Q: The target is an RNA-binding S4 domain-containing protein from Tistrella: MLPTDDLALTAGVDAGRQRLDKWLWCARFYKSRTQAARLCADGLIRLNRMPVTKAAQMVKPGDVLTFSWGNRIRVVQVARLAERRGPAEEARGLYTDLRPVATAAPMLAETAATPA

The starting binder is a nanobody, numbered sequentially: EVQLLESGGGEVQPGGSLRLSCAASGFSVRTSNMSWYRQAPGKQREWVSTINYDDTINYAESVKGRFTISRDNAKNTLYLQMSSLRAEDTAVYYCATIELVDGDGGFWDPSTYWGQGTLVTVKP

Predicted structure:
């Protein structure tokens, strides 16, 4: 059976998966879907540790994405597929930000012994 | 070494409840991203829920309102309280941790570690 990539592309949200470029745009990581698609094609985004090499890449809830965003590395887990590019509050609900502010928070947590 | 051991699976009637446990060793659940996944017979593994290092919680839409993820830091154990169970919840449930390893040049490279799974069967 041939892959259903073409069918999924036309459907947007199909069989529990969605194009990564659309999802990134809906999640407000990028201002245009074209920019997101370019980054997917250029291997600048990792999906479950593997560089994405095609604009038609699909994602599903639970997938983990790693990418440069500004001067930071973002590591996010897809929580929901997007129906639309909504307001920022809705967009933040599409993912879990897995990268801790760990250089500060783990240091405080690691000293579970009281600071005093 | 990272180890994850699930327990608490079993048979239950529709509408029933179960609590799954995942005993962790080799790392702290308190400061980790902990997840539950499940795999029904003949289907791909699907994500169920995550409790983040900062206690942010997300659920898959199919379980929202019925499942509750939590952790007991003193026991280093992750839980999944399942209620209002349905036939489609029948699956092997896996505990997972997503460890972020600092890569060269500031890249964070996530590695997922899996438990062995515990079977949940919701009788028709």
């Amino acid at each position: 059976m041939l892959p259903t990539d073409d069918l999924a592309l036309t459907a947007g949200v199909d069989a529990g998966r969605q194009r990564l470029d659309k999802w990134l745009w809906c999640a407000r990581f990028y201002k245009s879907r074209t920019q997101a698609a370019r980054l997917c094609a250029d291997g600048l985004i990792r999906l479950n540790r593997m560089p994405v090499t095609k604009a038609a890449q699909m994602v599903k809830p639970g997938d983990v994405l790693t990418f440069s965003w500004g001067n930071r590395i973002r590591v996010v887990q897809v929580a929901r597929l997007a129906e639309r590019r909504g307001p920022a509050e809705e967009a933040r609900g599409l993912y879990t930000d897995l990268r801790p502010v760990a250089t500060a928070a783990p240091m405080l947590a690691e000293t579970a012994a009281t600071p005093a | 070494e990272v180890q994850l051991l699930e327990s608490g699976g079993g048979e239950v009637q529709p509408g029933g409840s179960l609590r799954l446990s995942c005993a962790a060793s080799g790392f702290s659940v308190r400061t980790s991203n902990m997840s539950w996944y499940r795999q029904a017979p003949g289907k791909q593994r699907e994500w169920v829920s995550t409790i983040n290092y900062d206690d942010t919680i997300n659920y898959a839409e199919s379980v929202k309102g019925r499942f509750t993820i939590s952790r007991d830091n003193a026991k280093n154990t992750l839980y999944l309280q399942m209620s209002s169970l349905r036939a489609e919840d029948t699956a092997v449930y896996y505990c997972a941790t997503i460890e972020l390893v600092d890569g060269d040049g500031g890249f964070w490279d996530p590695s997922t570690y899996w438990g062995q799974g515990t079977l949940v069967t919701v009788k028709p």

A: All structures and binding effects here are computed predictions, presumably reasonable but not measured.

Q: Does Pro110Gln in CDR3 leave the binder's affinity intact?

A: No, predicted affinity drops sharply. Pro110 rests against the target's Arg49 and Val64. Glutamine keeps the Arg49 contacts, including a backbone hydrogen bond, but loses Val64. The binder also shifts, and its Glu61 loses a salt bridge to target Arg80. Proline's rigid ring may help seat the loop.

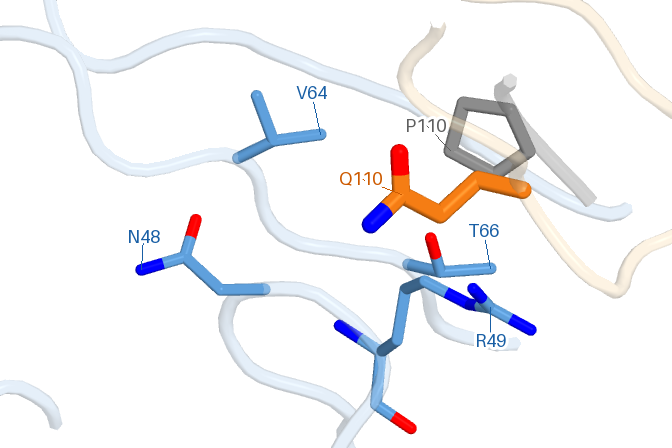
Pro110Gln near target Arg49 and Val64, with the old side chain gray, the new one orange and target residues blue. The close-ups each come from a single predicted structure, whose polar contacts are dashed; the text follows the consensus of the predictions, so the two can differ.

Q: How does Asn52Leu in CDR2 affect recognition of the target?

A: Predicted recognition suffers badly. Asn52 lies against target Thr96 and hydrogen-bonds to the backbone of Asp97. Leucine's side chain cannot make that bond, which may matter, but the mutant cannot be placed reliably.

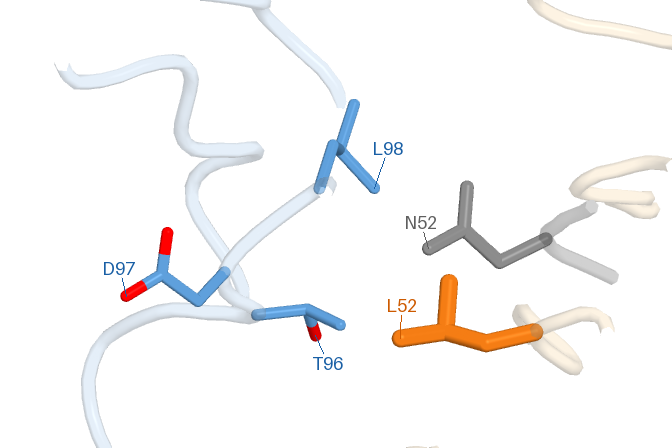
Asn52Leu beside target Thr96, Asp97 and Leu98.

Q: True or false: Trp108Pro with Asp109Leu, in CDR3, would cost some binding.

A: False; predicted binding improves, and this mutant becomes the baseline. Proline keeps tryptophan's contacts with target Ile73 and Arg99 and adds Val75. Leucine trades a salt bridge with target Arg49 for packing against Arg46 and Arg49, and the binder shifts. Nonpolar side chains may suit this patch, including the arginines' hydrocarbon stems, though neither replacement can be credited alone.

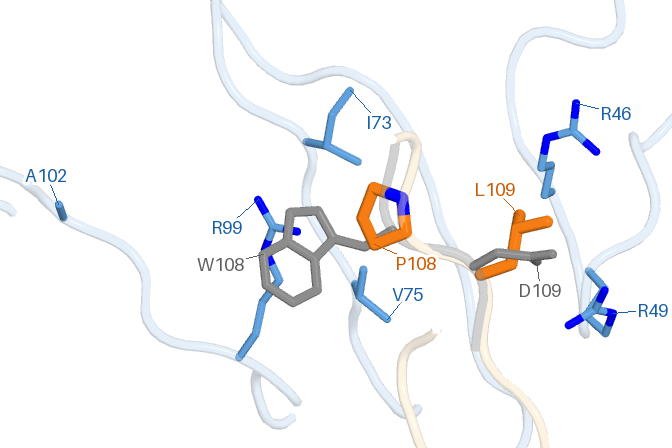
Trp108Pro and Asp109Leu among target Arg46, Arg49, Ile73, Val75 and Arg99.

Q: Does the CDR2 mutant with Asn52Tyr and Thr56Ser retain less affinity than the baseline?

A: Yes, far less is predicted. In the baseline, Asn52 hydrogen-bonds to target Thr96 and the Asp97 backbone, while Thr56 only grazes Thr96. The mutant has no dependable placement. Tyrosine may be too bulky, but its effect is not isolated.

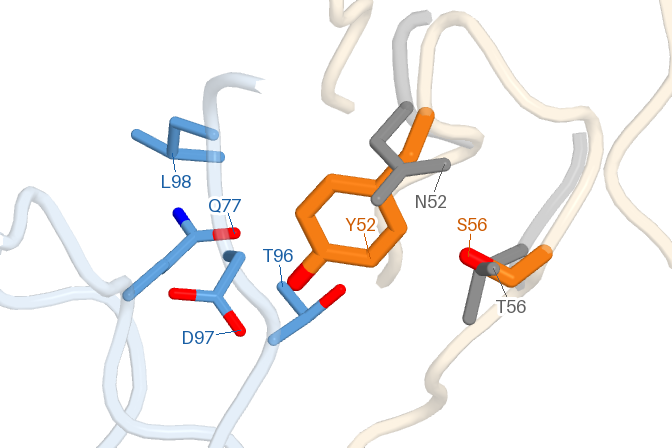
Asn52Tyr and Thr56Ser, overlaid on the baseline pose, near target Gln77, Thr96 and Asp97.

Q: What's the binding verdict on Ser111Ile in CDR3?

A: Indifferent: no real change is predicted, so serine stays. Either residue merely brushes target Arg49. The binder's Pro110 loses its backbone hydrogen bond to that arginine at no evident cost.

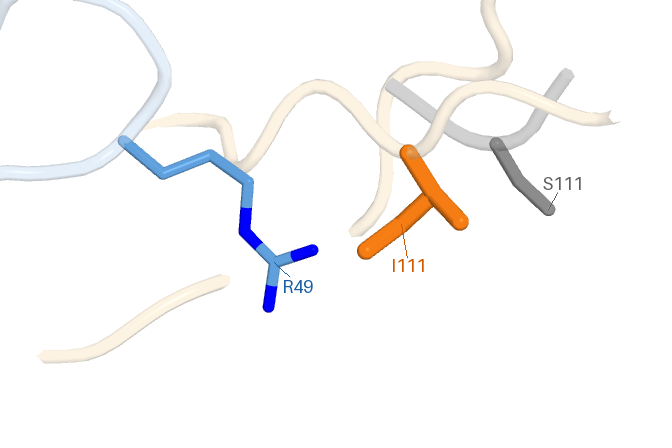
Ser111Ile beside target Arg49.

Q: Does Asn52Leu leave affinity intact when made on the current baseline?

A: No, predicted affinity drops. Leucine touches target Thr96 but loses asparagine's hydrogen bonds to Thr96 and Asp97. The binder's Tyr53 and Leu100 also lose contact with target Leu98, suggesting that Asn52 helps hold this stretch close.

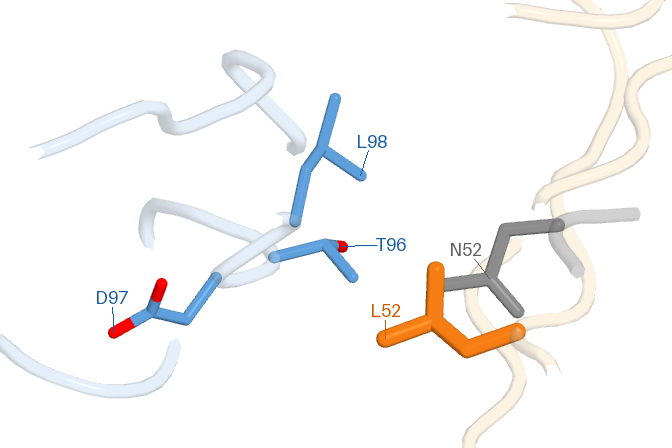
Asn52Leu with target Thr96, Asp97 and Leu98.

Q: What do Asn52Arg in CDR2 and Leu100Asp in CDR3 together do to recognition?

A: It suffers greatly in the prediction, and the mutant's position is uncertain. Arginine replaces a compact hydrogen-bonding residue with a long, charged one. Aspartate puts a charge where leucine nestles against target Val75, Leu98 and Arg99. Either or both could be responsible.

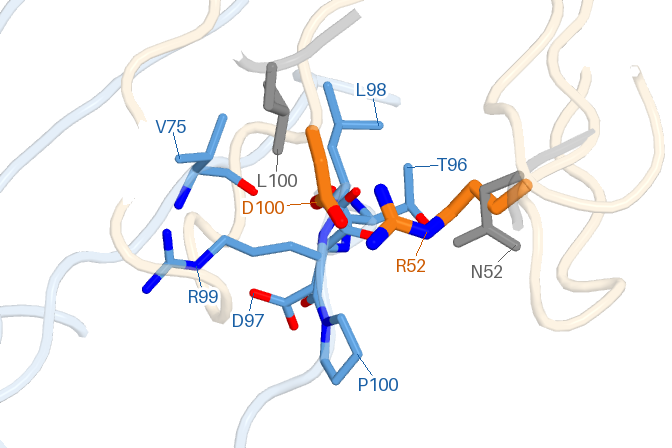
Asn52Arg and Leu100Asp, overlaid on the baseline pose, near target Val75 and Thr96 through Pro100.

Q: True or false: Asn52Lys alone would cost some binding.

A: True, predicted binding weakens. Yet lysine keeps the hydrogen bonds to target Thr96 and Asp97 and adds packing from Thr96 to Leu98, so the contacts don't explain the loss. Confining a long, charged side chain here may be costly.

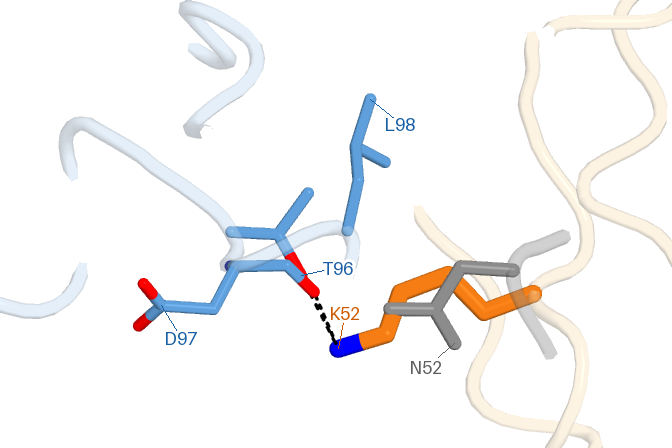
Asn52Lys alongside target Thr96, Asp97 and Leu98.

Q: Does the CDR3 mutant with Pro108Tyr and Leu109Asp hold less affinity than the baseline?

A: Yes, it is expected to hold less. Tyrosine keeps proline's partners and adds a hydrogen bond to target Arg99. Aspartate regains the salt bridge to target Arg49 but gives up leucine's packing, and binder Phe107 loses target Ile73. The polar gains apparently fail to repay the lost packing.

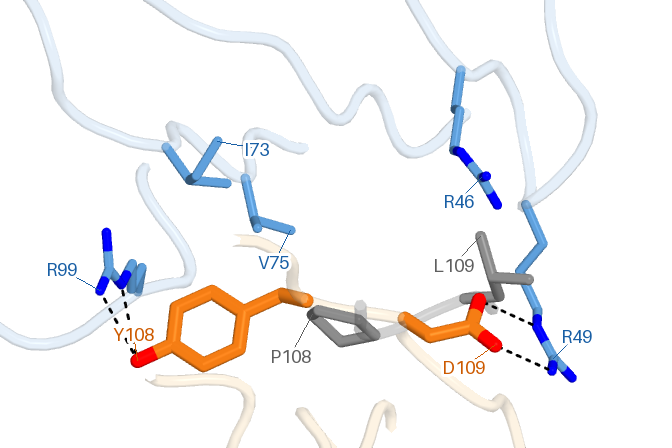
Pro108Tyr and Leu109Asp among target Arg46, Arg49, Ile73 and Arg99.

Q: What's the verdict on Asp54Glu in CDR2?

A: Favorable: stronger predicted binding, making this the new baseline. Neither acidic residue touches the target consistently, and binder Leu100 loses its contact with target Leu98. The contacts leave this gain unexplained.

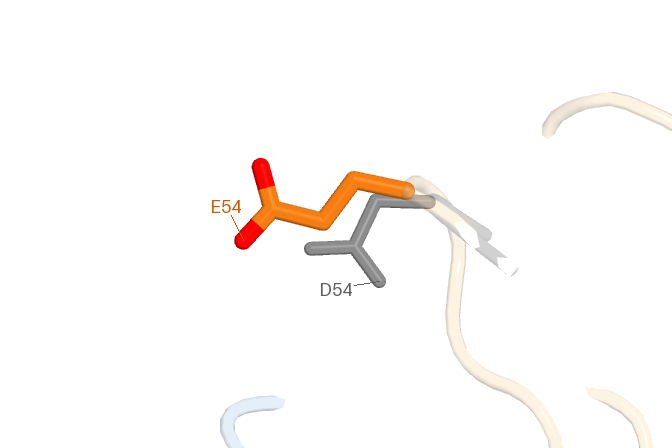
Asp54Glu, with no target residue close enough to draw.

Q: Do Phe107Trp and Leu109His in CDR3 leave affinity intact?

A: Yes, predicted affinity is about the same, and the baseline stands. Tryptophan keeps phenylalanine's contacts with target Arg46, Thr66 and Ile73 and reaches Phe67 and Ser68. Histidine touches target Arg49 but loses Arg46, and binder Pro110 loses its backbone hydrogen bond. Gains and losses may cancel.

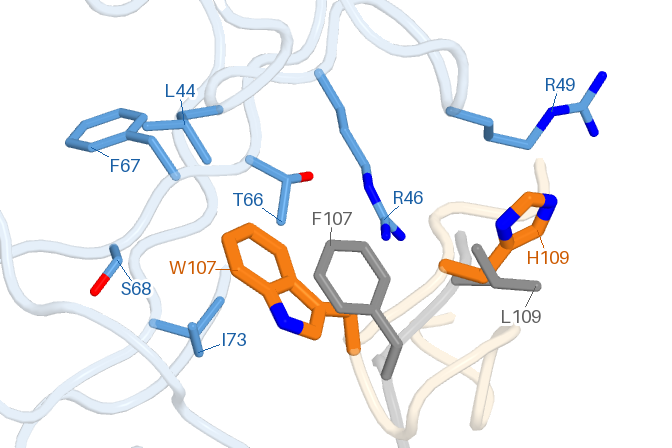
Phe107Trp and Leu109His near target Arg46, Arg49, Thr66 through Ser68, and Ile73.

Q: I wonder how Ser35Arg in CDR1, with Leu109Met, affects recognition.

A: Modelled recognition suffers severely. Ser35 scarcely reaches target Gln77, whereas arginine hydrogen-bonds to it and to the Gly62 backbone. Both are partners of the binder's framework Tyr37, which loses its bond to Gln77. Methionine keeps target Arg49 but loses Arg46. Arginine may disturb an existing polar network, though methionine could share the blame.

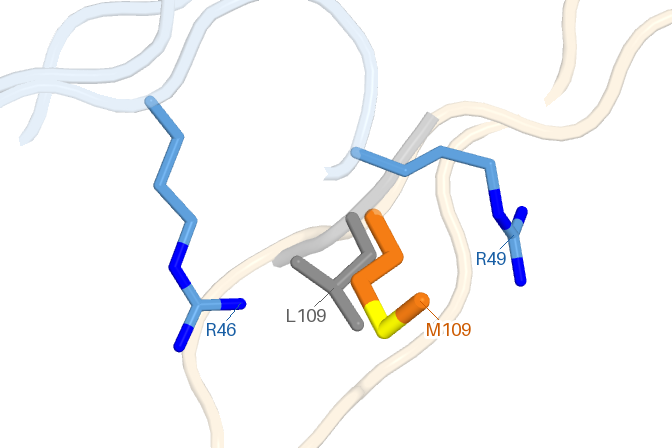
Leu109Met beside target Arg46 and Arg49.

Q: True or false: Asn33Gly in CDR1, with Leu109Met, would cost some binding.

A: True, computed binding falls. Glycine hydrogen-bonds to the target's Leu98 backbone through its own, but lacks asparagine's packing against that residue. Methionine now keeps target Arg46 and loses Arg49, while binder Pro108 loses target Val75 and Arg99. New contacts from the binder's Thr50 and Tyr53 seem not to compensate.

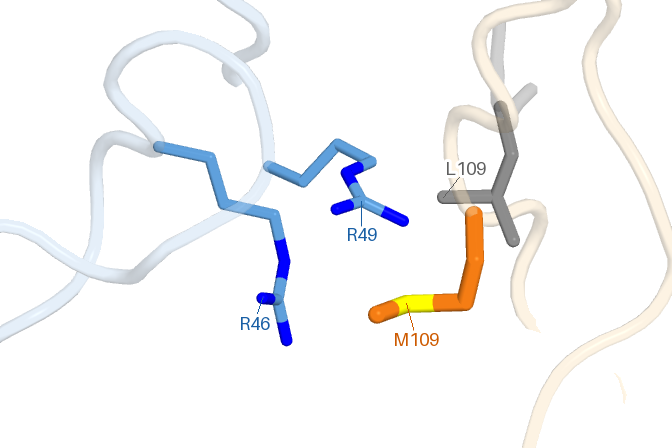
Leu109Met with target Arg46 and Arg49.

Q: Does the CDR2 mutant Asn58Tyr retain less affinity than the baseline?

A: Yes, its predicted affinity is lower. Asn58 touches target Ala79 and hydrogen-bonds to Thr96. Tyrosine spreads across target Ala79, Gly93, Tyr95 and Thr96, bonding to the Tyr95 backbone instead, while binder Asn52 picks up a bond to Thr96. The original arrangement may fit better, but the contacts give no clear cause.

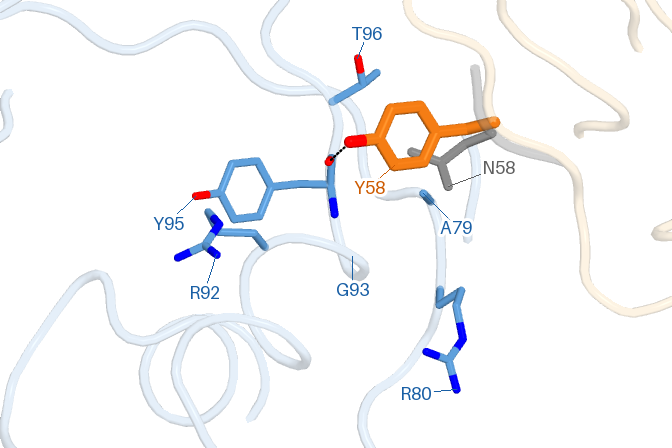
Asn58Tyr near target Ala79, Gly93, Tyr95 and Thr96.

Q: What's the verdict on Asn33Glu with Ser35Gly, both in CDR1?

A: Unfavorable: much weaker predicted binding, with no trustworthy arrangement of the complex. The longer, charged glutamate may spoil Asn33's fit against target Leu98, and glycine may loosen the binder near target Gln77. Their effects cannot be separated.

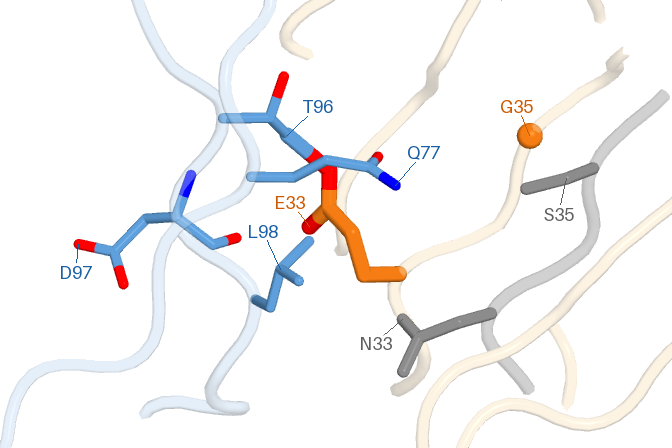
Asn33Glu and Ser35Gly near target Gln77 and Thr96 through Leu98.

Q: Does Tyr53Arg in CDR2 leave affinity intact?

A: Yes, predicted affinity is essentially unchanged, and tyrosine stays. It lies along target Leu98, Arg99 and Pro100 and hydrogen-bonds to the Arg99 backbone. Arginine keeps only Pro100, which binder Glu54 now also touches, perhaps offsetting the loss.

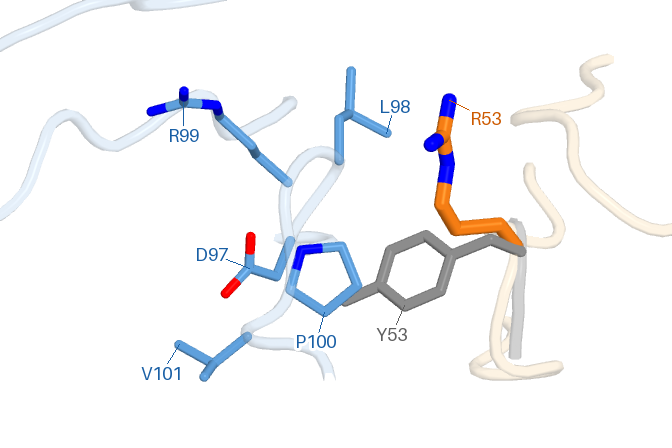
Tyr53Arg beside target Leu98, Arg99 and Pro100.

Q: Which design ranks best overall?

A: The one carrying Asp54Glu, Trp108Pro and Asp109Leu, predicted to bind far better than the start, with a confidently modelled interface: EVQLLESGGGEVQPGGSLRLSCAASGFSVRTSNMSWYRQAPGKQREWVSTINYEDTINYAESVKGRFTISRDNAKNTLYLQMSSLRAEDTAVYYCATIELVDGDGGFPLPSTYWGQGTLVTVKP

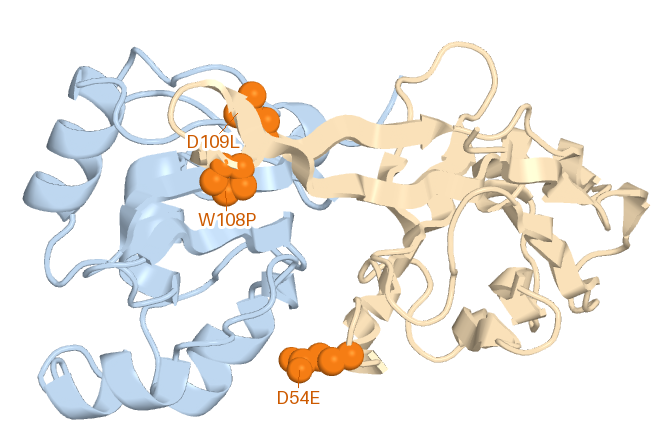
The final complex, with the target pale blue, the binder pale orange and the side chains from Asp54Glu, Trp108Pro and Asp109Leu as orange spheres.

Q: So what does this target want from a binder?

A: The predictions favor nonpolar CDR3 packing. The binder's Leu100, Phe107, Pro108, Leu109 and Pro110 cover the target's Val64, Ile73, Val75 and nearby arginines. Proline is preferred to glutamine at 110, and Pro108 with Leu109 beats the pairs containing Asp109, despite their salt bridge.

Along the target's Thr96 to Leu98, they favor compact, neutral hydrogen-bonding side chains: the binder's Asn33, Asn58 and, most clearly, Asn52. The binder's Tyr37, Trp47 and Thr50 engage target Gln77, although no mutant tests them directly. Glutamate is preferred to aspartate at binder position 54, while 53 and 111 tolerate the replacements tried.

The predictions argue against leucine or long side chains at 52, tyrosine at 58 and, less certainly, new charges at 33, 35 or 100. Extra contacts alone do not ensure better predicted binding.